Designing an antibody Fv against an acyl carrier protein

The target is an acyl carrier protein from Acidobacteriota.

Target sequence: MPPSILDQVRLIASDVFAYQADRIDTTSSPQTIESWDSVQHLNLVLALEDRFQVQLSPEDIERMQTIGDIANLLATKLKTISG

Starting Fv, numbered sequentially along each chain: VH: QVQLVQSGAEVKKPGSSVKVSCKASGGTISDLIISWVRQAPGQGLEWMGWIVSIRRMSNYAQKFQGRVIITADESSNTAYMELNSLKSEDTAVYYCAKIDTGPSGYLGGRRLGPLDIWGQGTMVTVSS VL: DIVLTQTPLSLPVSLGDQASISCRSSQSLQDSAGKNWLHWYLQKPGQSPKLLIYKASNRASGVPDRFSGSGSGTDFTLKISRVEAEDLGVYFCSQYLHGPEITFGAGTKLELK

Predicted structure:
């Protein structure tokens, strides 16, 4: 069974931020993860696009304020592609 | 293969501005992560900022925040770096360079890598 | 903020010598997968810098095998097994694993005795 979108996002963010996955939840943000700076934000975008085979628009990127926002955004993107 | 060609040398007075261009070929400028790096005579390399315009993302070195504007124009396939309120200390060669992100399909995704392609440099001299 | 310290700053050599250049980082450049995100550039006289070695040990396209990179974590070395005239110039190490800014070492000038 594939892991949930949220679980996949947590693992990718854990790798990009060098941060323990079990300390990442839906409220995690650049204000709660010190290593989540502009460099790692772009790295996160690149990793998510490659992992999920999606393109994130500038509008999508603006909405990526928490891990929860990212998971919801990806859920919407993947539903649109499959639908 | 991507190539970056920069505008010619400039001589400027203190207090003025300079805008250096960086034209891409072999790729679309808006997809590239274009970085600007300068080198004062006899000195090392100093990073100024980068842009990836298709994503509306940019990052500026704190030293240049408020004085530098990095832009890209898709229609001319050209990136620009504008440096305002010039001082004699701004005399340097200014380079544009592309940040490599590696091939698609990396385990764990693509990531920011080295500056793999550099422009030829633009000498900017600030003197009274 | 991360600091890259290169030694030596000047390295006089004779053609055919082996040369060794060090770059030390104030923080580890090793990622969670064990890859080391330290890059080397060569700037020949009158030219722009060019990528030489990426991720500590990988030669960029067209770079001769007399160049090798090694090291991990905080300590990195660039070696030239037999220096040729075309190898003269300034060598810079660089990192962008840690942000927000790209970091360069001060440079090592490889020059003839």
């Amino acid at each position: 069974m594939p892991p949930s979108i949220l679980d996949q996002v947590r693992l990718i963010a854990s790798d990009v931020f060098a941060y323990q996955a079990d300390r990442i939840d839906t409220t995690s943000s650049p204000q709660t993860i010190e290593s989540w700076d502009s460099v790692q934000h772009l790295n996160l975008v690149l990793a998510l696009e490659d992992r999920f085979q999606v393109q994130l628009s500038p509008e999508d990127i603006e909405r990526m304020q928490t891990i929860g926002d990212i998971a919801n955004l990806l859920a919407t993107k993947l539903k649109t592609i499959s639908g | 293969q991507v190539q970056l060609v920069q505008s010619g040398a400039e001589v400027k007075k203190p207090g003025s501005s300079v805008k250096v261009s960086c034209k891409a070929s072999g790729g679309t400028i808006s997809d590239l992560i274009i970085s600007w790096v300068r080198q004062a005579p006899g000195q090392g390399l100093e990073w100024m900022g980068w842009i990836v315009s298709i994503r509306r993302m940019s990052n500026y070195a704190q030293k240049f925040q408020g004085r530098v504007i990095i832009t890209a124009d898709e229609s001319s396939n050209t990136a620009y770096m504008e440096l305002n309120s010039l001082k004699s200390e701004d005399t340097a060669v200014y380079y544009c360079a592309k940040i490599d992100t590696g091939p698609s399909g990396y385990l764990g995704g693509r990531r920011l890598g080295p500056l793999d392609i550099w422009g030829q440099g633009t000498m900017v001299t600030v003197s009274s | 903020d991360i600091v890259l310290t290169q030694t030596p700053l000047s390295l006089p050599v004779s053609l055919g010598d082996q040369a060794s250049i060090s770059c030390r980082s104030s923080q580890s450049l090793q990622d969670s997968a064990g890859k080391n995100w330290l890059h080397w550039y060569l700037q020949k006289p009158g030219q722009s810098p060019k990528l030489l070695i990426y991720k500590a040990s990988n030669r960029a396209s067209g770079v001769p095998d007399r160049f090798s990179g090694s090291g991990s974590g905080t300590d990195f070395t660039l070696k030239i097994s037999r220096v040729e005239a075309e190898d003269l110039g300034v060598y810079f190490c660089s990192q962008y694993l840690h942000g927000p800014e790209i970091t360069f070492g001060a440079g090592t000038k490889l020059e003839l005795k």

Every structure and outcome here is a computational prediction, and no binding has been measured.

What does light-chain P100D, in CDR-L3, do to the starting design?

Prediction: It is predicted to be severely damaging, so the starting design remains the baseline. The proline only grazes target D37, S38 and V39, where a loop leads into a helix. The aspartate presses against target D37, bringing negative charges together, and their repulsion is the likely cause. Nearby, heavy-chain W50 replaces heavy-chain L112 against target V39.

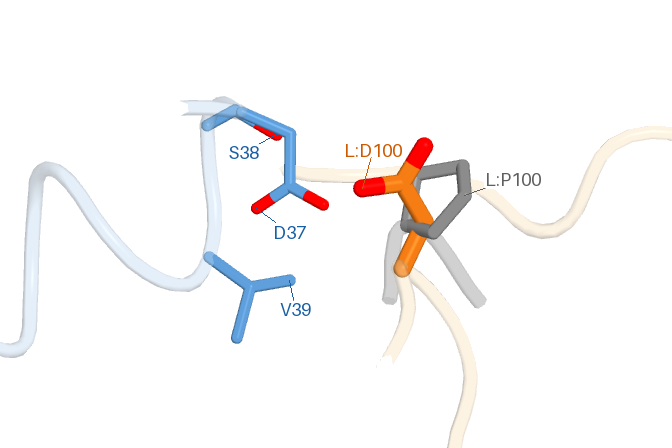
Light-chain P100D beside target D37, S38 and V39, with the old side chain in gray, the new one in orange and target residues in blue. In every panel, a dashed line is a polar contact in that particular model; the text follows the consensus of the predictions, so the two can differ.

How does light-chain Y96N, in the same loop, compare with the baseline?

Prediction: This mutation is expected to be highly damaging. The tyrosine rests against target V39, whereas the smaller asparagine only brushes target V39 and N43. Heavy-chain L112 also leaves that valine, although heavy-chain L107 gains contact with target I12. A short polar amide probably cannot cover the hydrophobic valine as an aromatic ring does.

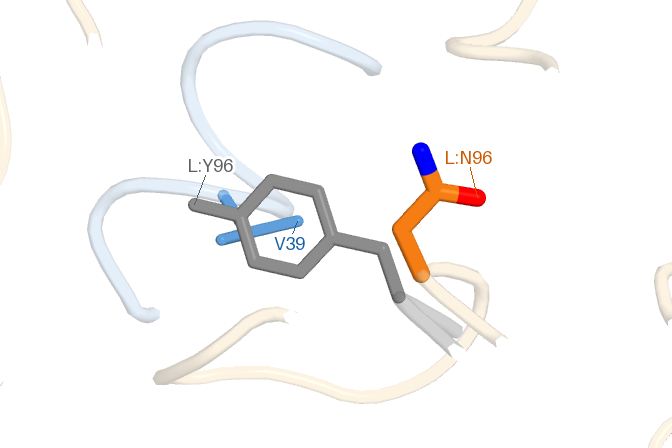
Light-chain Y96N with target V39.

What follows from heavy-chain L112F, in CDR-H3?

Prediction: A strongly damaging effect is predicted. The leucine fits against V39, L42 and N43 on a target helix. Phenylalanine keeps the hydrophobic contacts and the backbone hydrogen bond to target N43, but stops packing against that residue. So small a difference hardly explains the large drop, though the rigid ring may fit less comfortably.

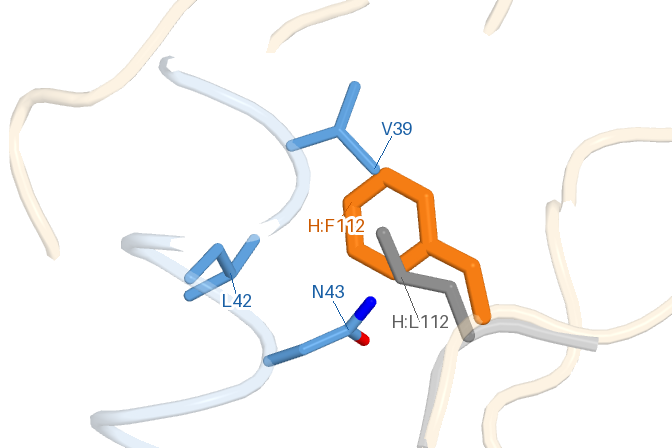
Heavy-chain L112F with target V39, L42 and N43.

How does a design with heavy-chain R55I, in CDR-H2, fare?

Prediction: The mutation is predicted to be severely damaging. The arginine forms a salt bridge with target E49 and lies against target I61. The isoleucine design cannot be placed reliably on the target, so its contacts are unknown. Plausibly, a short nonpolar side chain leaves the glutamate without a partner.

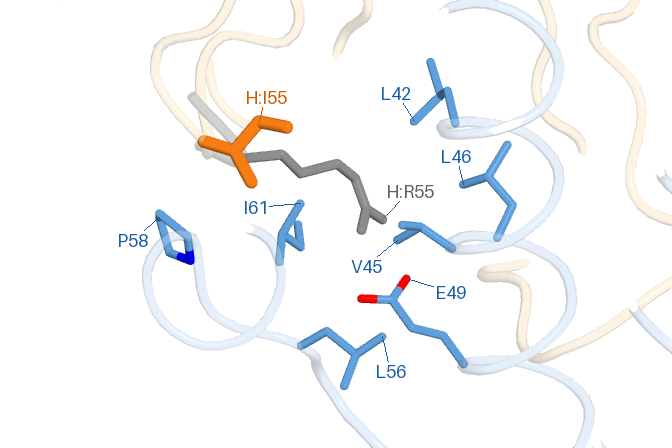
Heavy-chain R55I, with the variant overlaid on the baseline pose, among target residues including L42, V45, E49 and I61.

What is the effect of heavy-chain M57V, also in CDR-H2?

Prediction: It is modelled as highly damaging. Methionine stretches across target H41, L42 and I61, while valine reaches only I61. Light-chain Y96 also loses target V39. New packing of heavy-chain L112 on target L46 and a backbone hydrogen bond from light-chain G99 to target D37 do not compensate. This patch seems to need a long, flexible hydrophobic side chain.

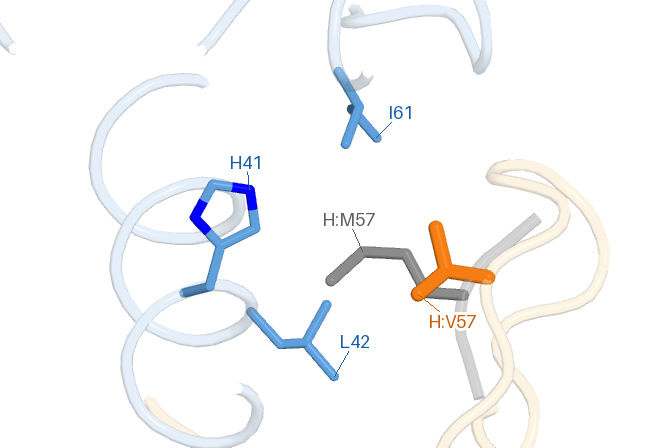
Heavy-chain M57V with target H41, L42 and I61.

What happens with heavy-chain R55Y?

Prediction: It is predicted to be advantageous, and this design becomes the baseline. Tyrosine replaces the salt bridge to target E49 with a hydrogen bond and extends the packing from target I61 to L42, V45 and E49 as well. Heavy-chain R111 gains a hydrogen bond to the target V16 backbone, and heavy-chain L112 trades target V39 for L46. Taken together, arginine, isoleucine and tyrosine suggest that this position needs a polar tip that reaches the glutamate, with the ring adding useful hydrophobic coverage.

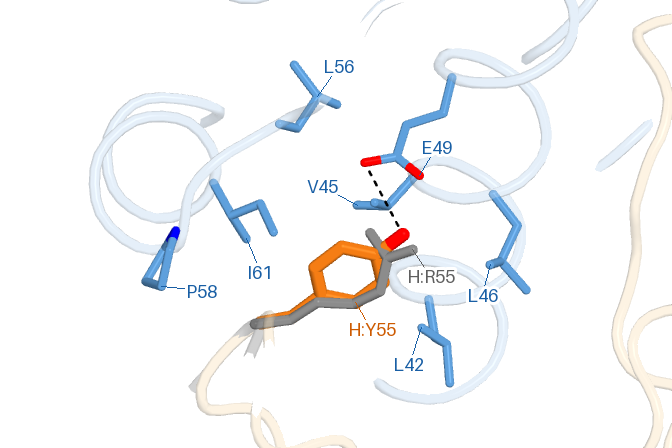
Heavy-chain R55Y among target residues including L42, V45, L46, E49 and I61.

With that tyrosine in place, what does the neighboring mutation heavy-chain R56W do?

Prediction: The expected effect is damaging. The arginine leans on target P58 and forms a salt bridge with target E59. Tryptophan touches both but cannot pair with the charge. Heavy-chain M57 also loses target I61, and heavy-chain L107 loses target L11, so both the missing charge and disturbed packing may contribute.

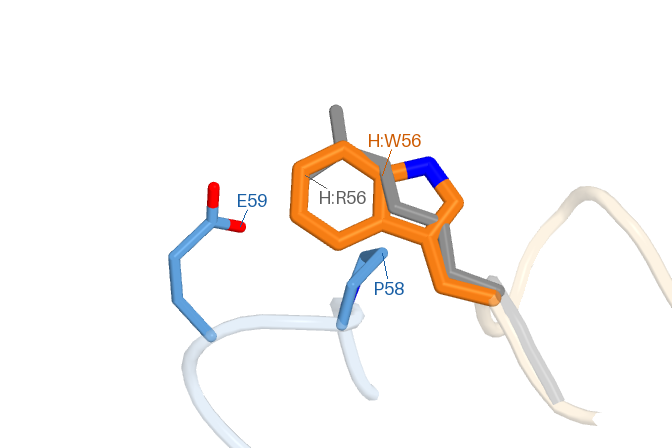
Heavy-chain R56W with target P58 and E59.

How does the baseline respond to heavy-chain Y106R, in CDR-H3?

Prediction: The mutation is predicted to be tolerated, with little change, and is not carried forward. The tyrosine lies against target D15, while the arginine finds no lasting partner. Heavy-chain L107 loses target L11, and heavy-chain R111 loses its bond to the target V16 backbone. A new hydrogen bond from heavy-chain S104 to target D50 may offset these losses.

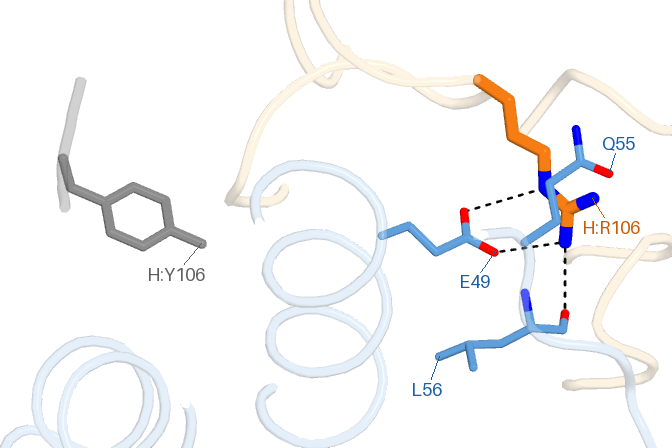
Heavy-chain Y106R, with the baseline binder overlaid on the new pose, shown with target E49, Q55 and L56.

What comes of heavy-chain R111V, further along CDR-H3?

Prediction: It is computed to be damaging. The arginine donates a hydrogen bond to the target V16 backbone, whereas valine has no side-chain donor and only skims target N43. Heavy-chain L107 and R110 also lose their packing on target L11 and L46, respectively. The arginine may therefore help hold the wider loop against the target.

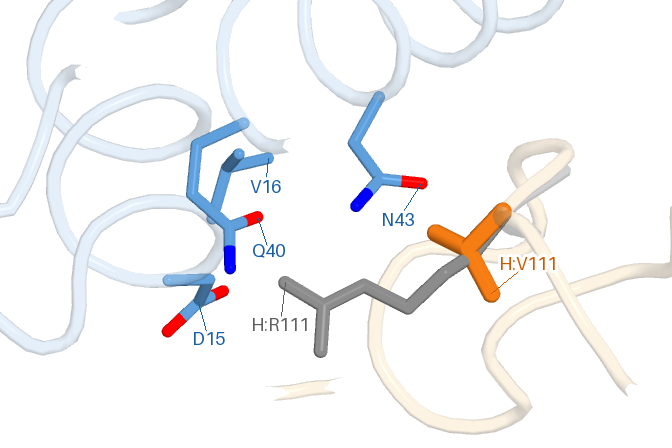
Heavy-chain R111V with target D15, V16, Q40 and N43.

What does heavy-chain R110P do in the same loop?

Prediction: An advantageous effect is predicted, and the mutation joins heavy-chain R55Y in the baseline. The arginine contacts target L46 and D50 and forms a salt bridge with target E49. Proline gives up the bridge and sits against target L46, A47 and D50. Heavy-chain Y106 and L107 gain backbone hydrogen bonds to target D15, which the leucine now also packs against, while heavy-chain L112 loses packing on target N43 and L46. Proline restricts the backbone and may favor a loop shape that suits both target helices.

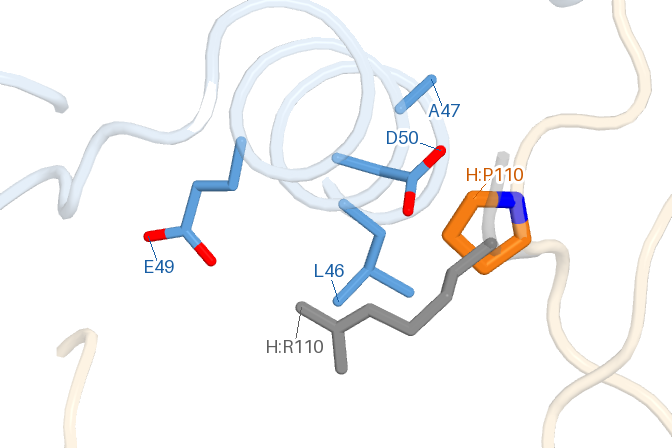
Heavy-chain R110P with target L46, A47, E49 and D50.

How does heavy-chain Y106R fare on this baseline?

Prediction: Here it is predicted to be damaging. The backbone hydrogen bond from the tyrosine to target D15 disappears. The arginine instead forms a salt bridge with target E49, packs against target Q55, and hydrogen bonds to that glutamine and the target L56 backbone. Heavy-chain R111 gains a salt bridge with target D15, and heavy-chain L112 regains packing on target N43 and L46. However, heavy-chain L107 loses target L11 and I12 and its backbone bond to target D15. The mutation probably costs more now because there is a better-seated loop to disrupt.

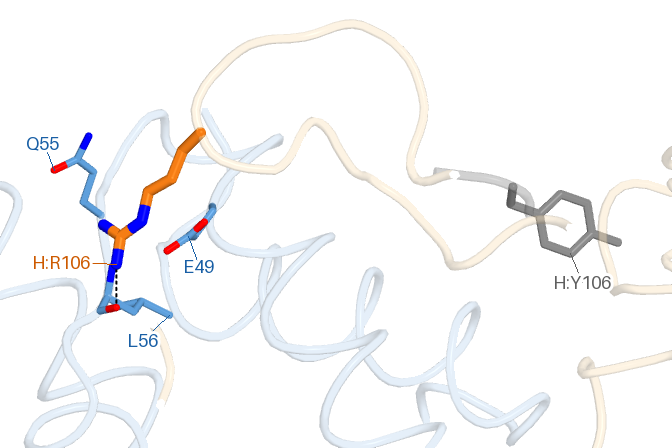
Heavy-chain Y106R, with the proline-containing baseline overlaid on the new pose, shown with target E49, Q55 and L56.

What is the result of heavy-chain G108S, in CDR-H3?

Prediction: This mutation is expected to be damaging. The glycine scarcely meets target D15, and serine makes no consistent target contact. Heavy-chain Y106 and L107 lose their backbone bonds to target D15, and the leucine also loses target I12, although heavy-chain L112 regains packing on target N43. Glycine may allow a turn that positions its neighbors.

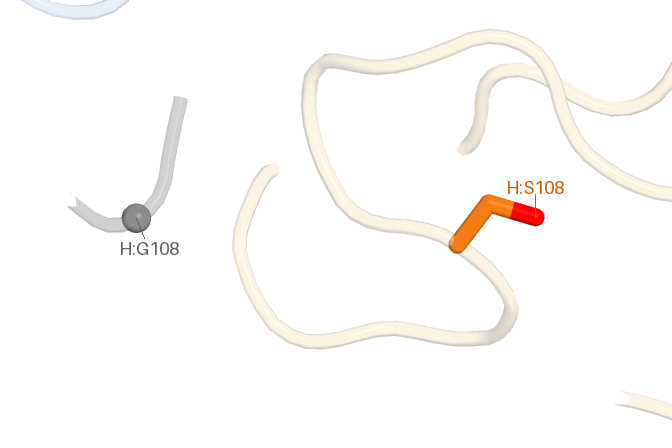
Heavy-chain G108S, with the baseline binder overlaid on the new pose and no target residue near enough to draw.

How does heavy-chain G102E, earlier in CDR-H3, affect the design?

Prediction: It is modelled as tolerated, and the baseline stays as it is. Neither glycine nor glutamate holds a contact with the target, which probably explains why the added charge makes little difference.

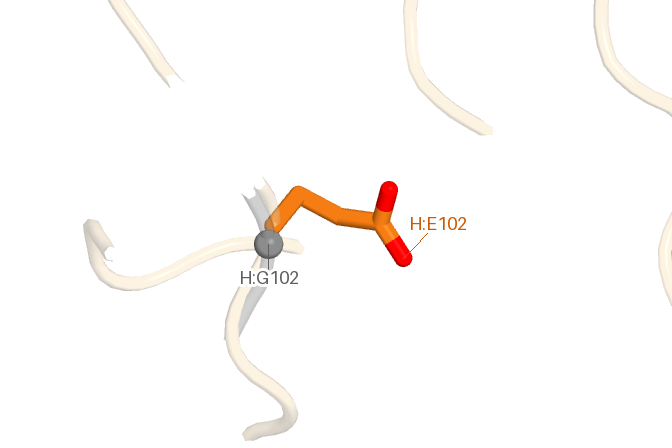
Heavy-chain G102E, with no target residue near enough to draw.

What about light-chain L97F, in CDR-L3?

Prediction: The larger side chain is predicted to be tolerated, with no clear gain, and is not kept. Both residues hydrogen bond to target Q40 through their backbone, an interaction that seems indifferent to this swap.

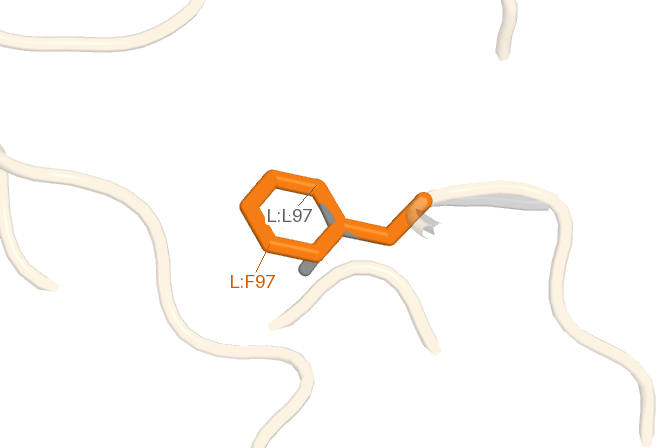
Light-chain L97F with target Q40.

What does heavy-chain L107I, in CDR-H3, change?

Prediction: A damaging effect is predicted. Leucine nestles against target L11, I12 and D15 and bonds to the aspartate through its backbone. Isoleucine holds none of these contacts, and heavy-chain Y106 loses its own backbone bond to target D15. The side chains are the same size, so branching closer to the backbone probably spoils the fit.

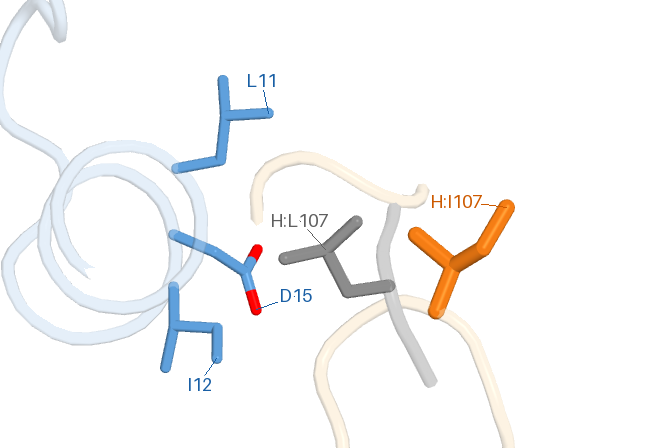
Heavy-chain L107I with target L11, I12 and D15.

The best design overall carries heavy-chain R55Y + R110P. The pair is predicted to be strongly advantageous relative to the start, and the interface is modelled with confidence.

Final Fv: VH: QVQLVQSGAEVKKPGSSVKVSCKASGGTISDLIISWVRQAPGQGLEWMGWIVSIYRMSNYAQKFQGRVIITADESSNTAYMELNSLKSEDTAVYYCAKIDTGPSGYLGGPRLGPLDIWGQGTMVTVSS VL: DIVLTQTPLSLPVSLGDQASISCRSSQSLQDSAGKNWLHWYLQKPGQSPKLLIYKASNRASGVPDRFSGSGSGTDFTLKISRVEAEDLGVYFCSQYLHGPEITFGAGTKLELK

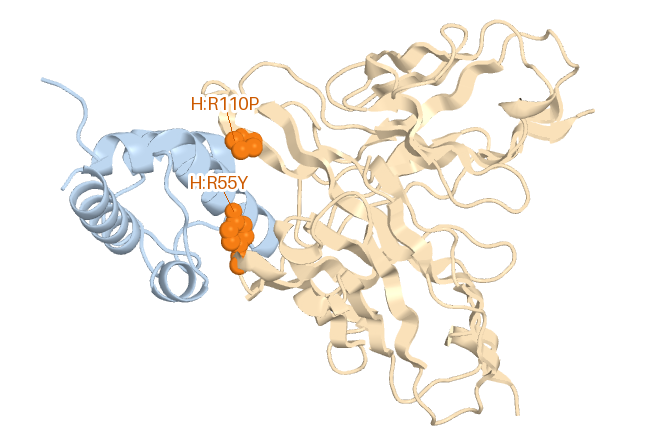
The whole final complex, with the target in pale blue, the binder in pale orange and the side chains of heavy-chain R55Y + R110P as orange spheres.

For this target, the predictions favor covering the hydrophobic helix face at V39, L42, V45 and L46, along with nearby I61, while hydrogen bonding to the acidic residues around it. Tyrosine at heavy-chain 55 does both, reaching target E49. The remaining coverage favors a long methionine at heavy-chain 57, leucine over phenylalanine at heavy-chain 112, and an aromatic ring at light-chain 96. Heavy-chain W50, V52 and N59 and light-chain S32 also make contacts, but are untested.

In CDR-H3, the predictions favor heavy-chain P110, G108 and L107, which appear to seat the loop on target L11, I12 and D15, supported by a long hydrogen-bond donor at heavy-chain 111. They disfavor a negative charge beside target D37, short branched side chains at heavy-chain 55, 57 and 111, tryptophan in place of heavy-chain R56, and new salt bridges that come at the cost of the loop's packing and backbone hydrogen bonds.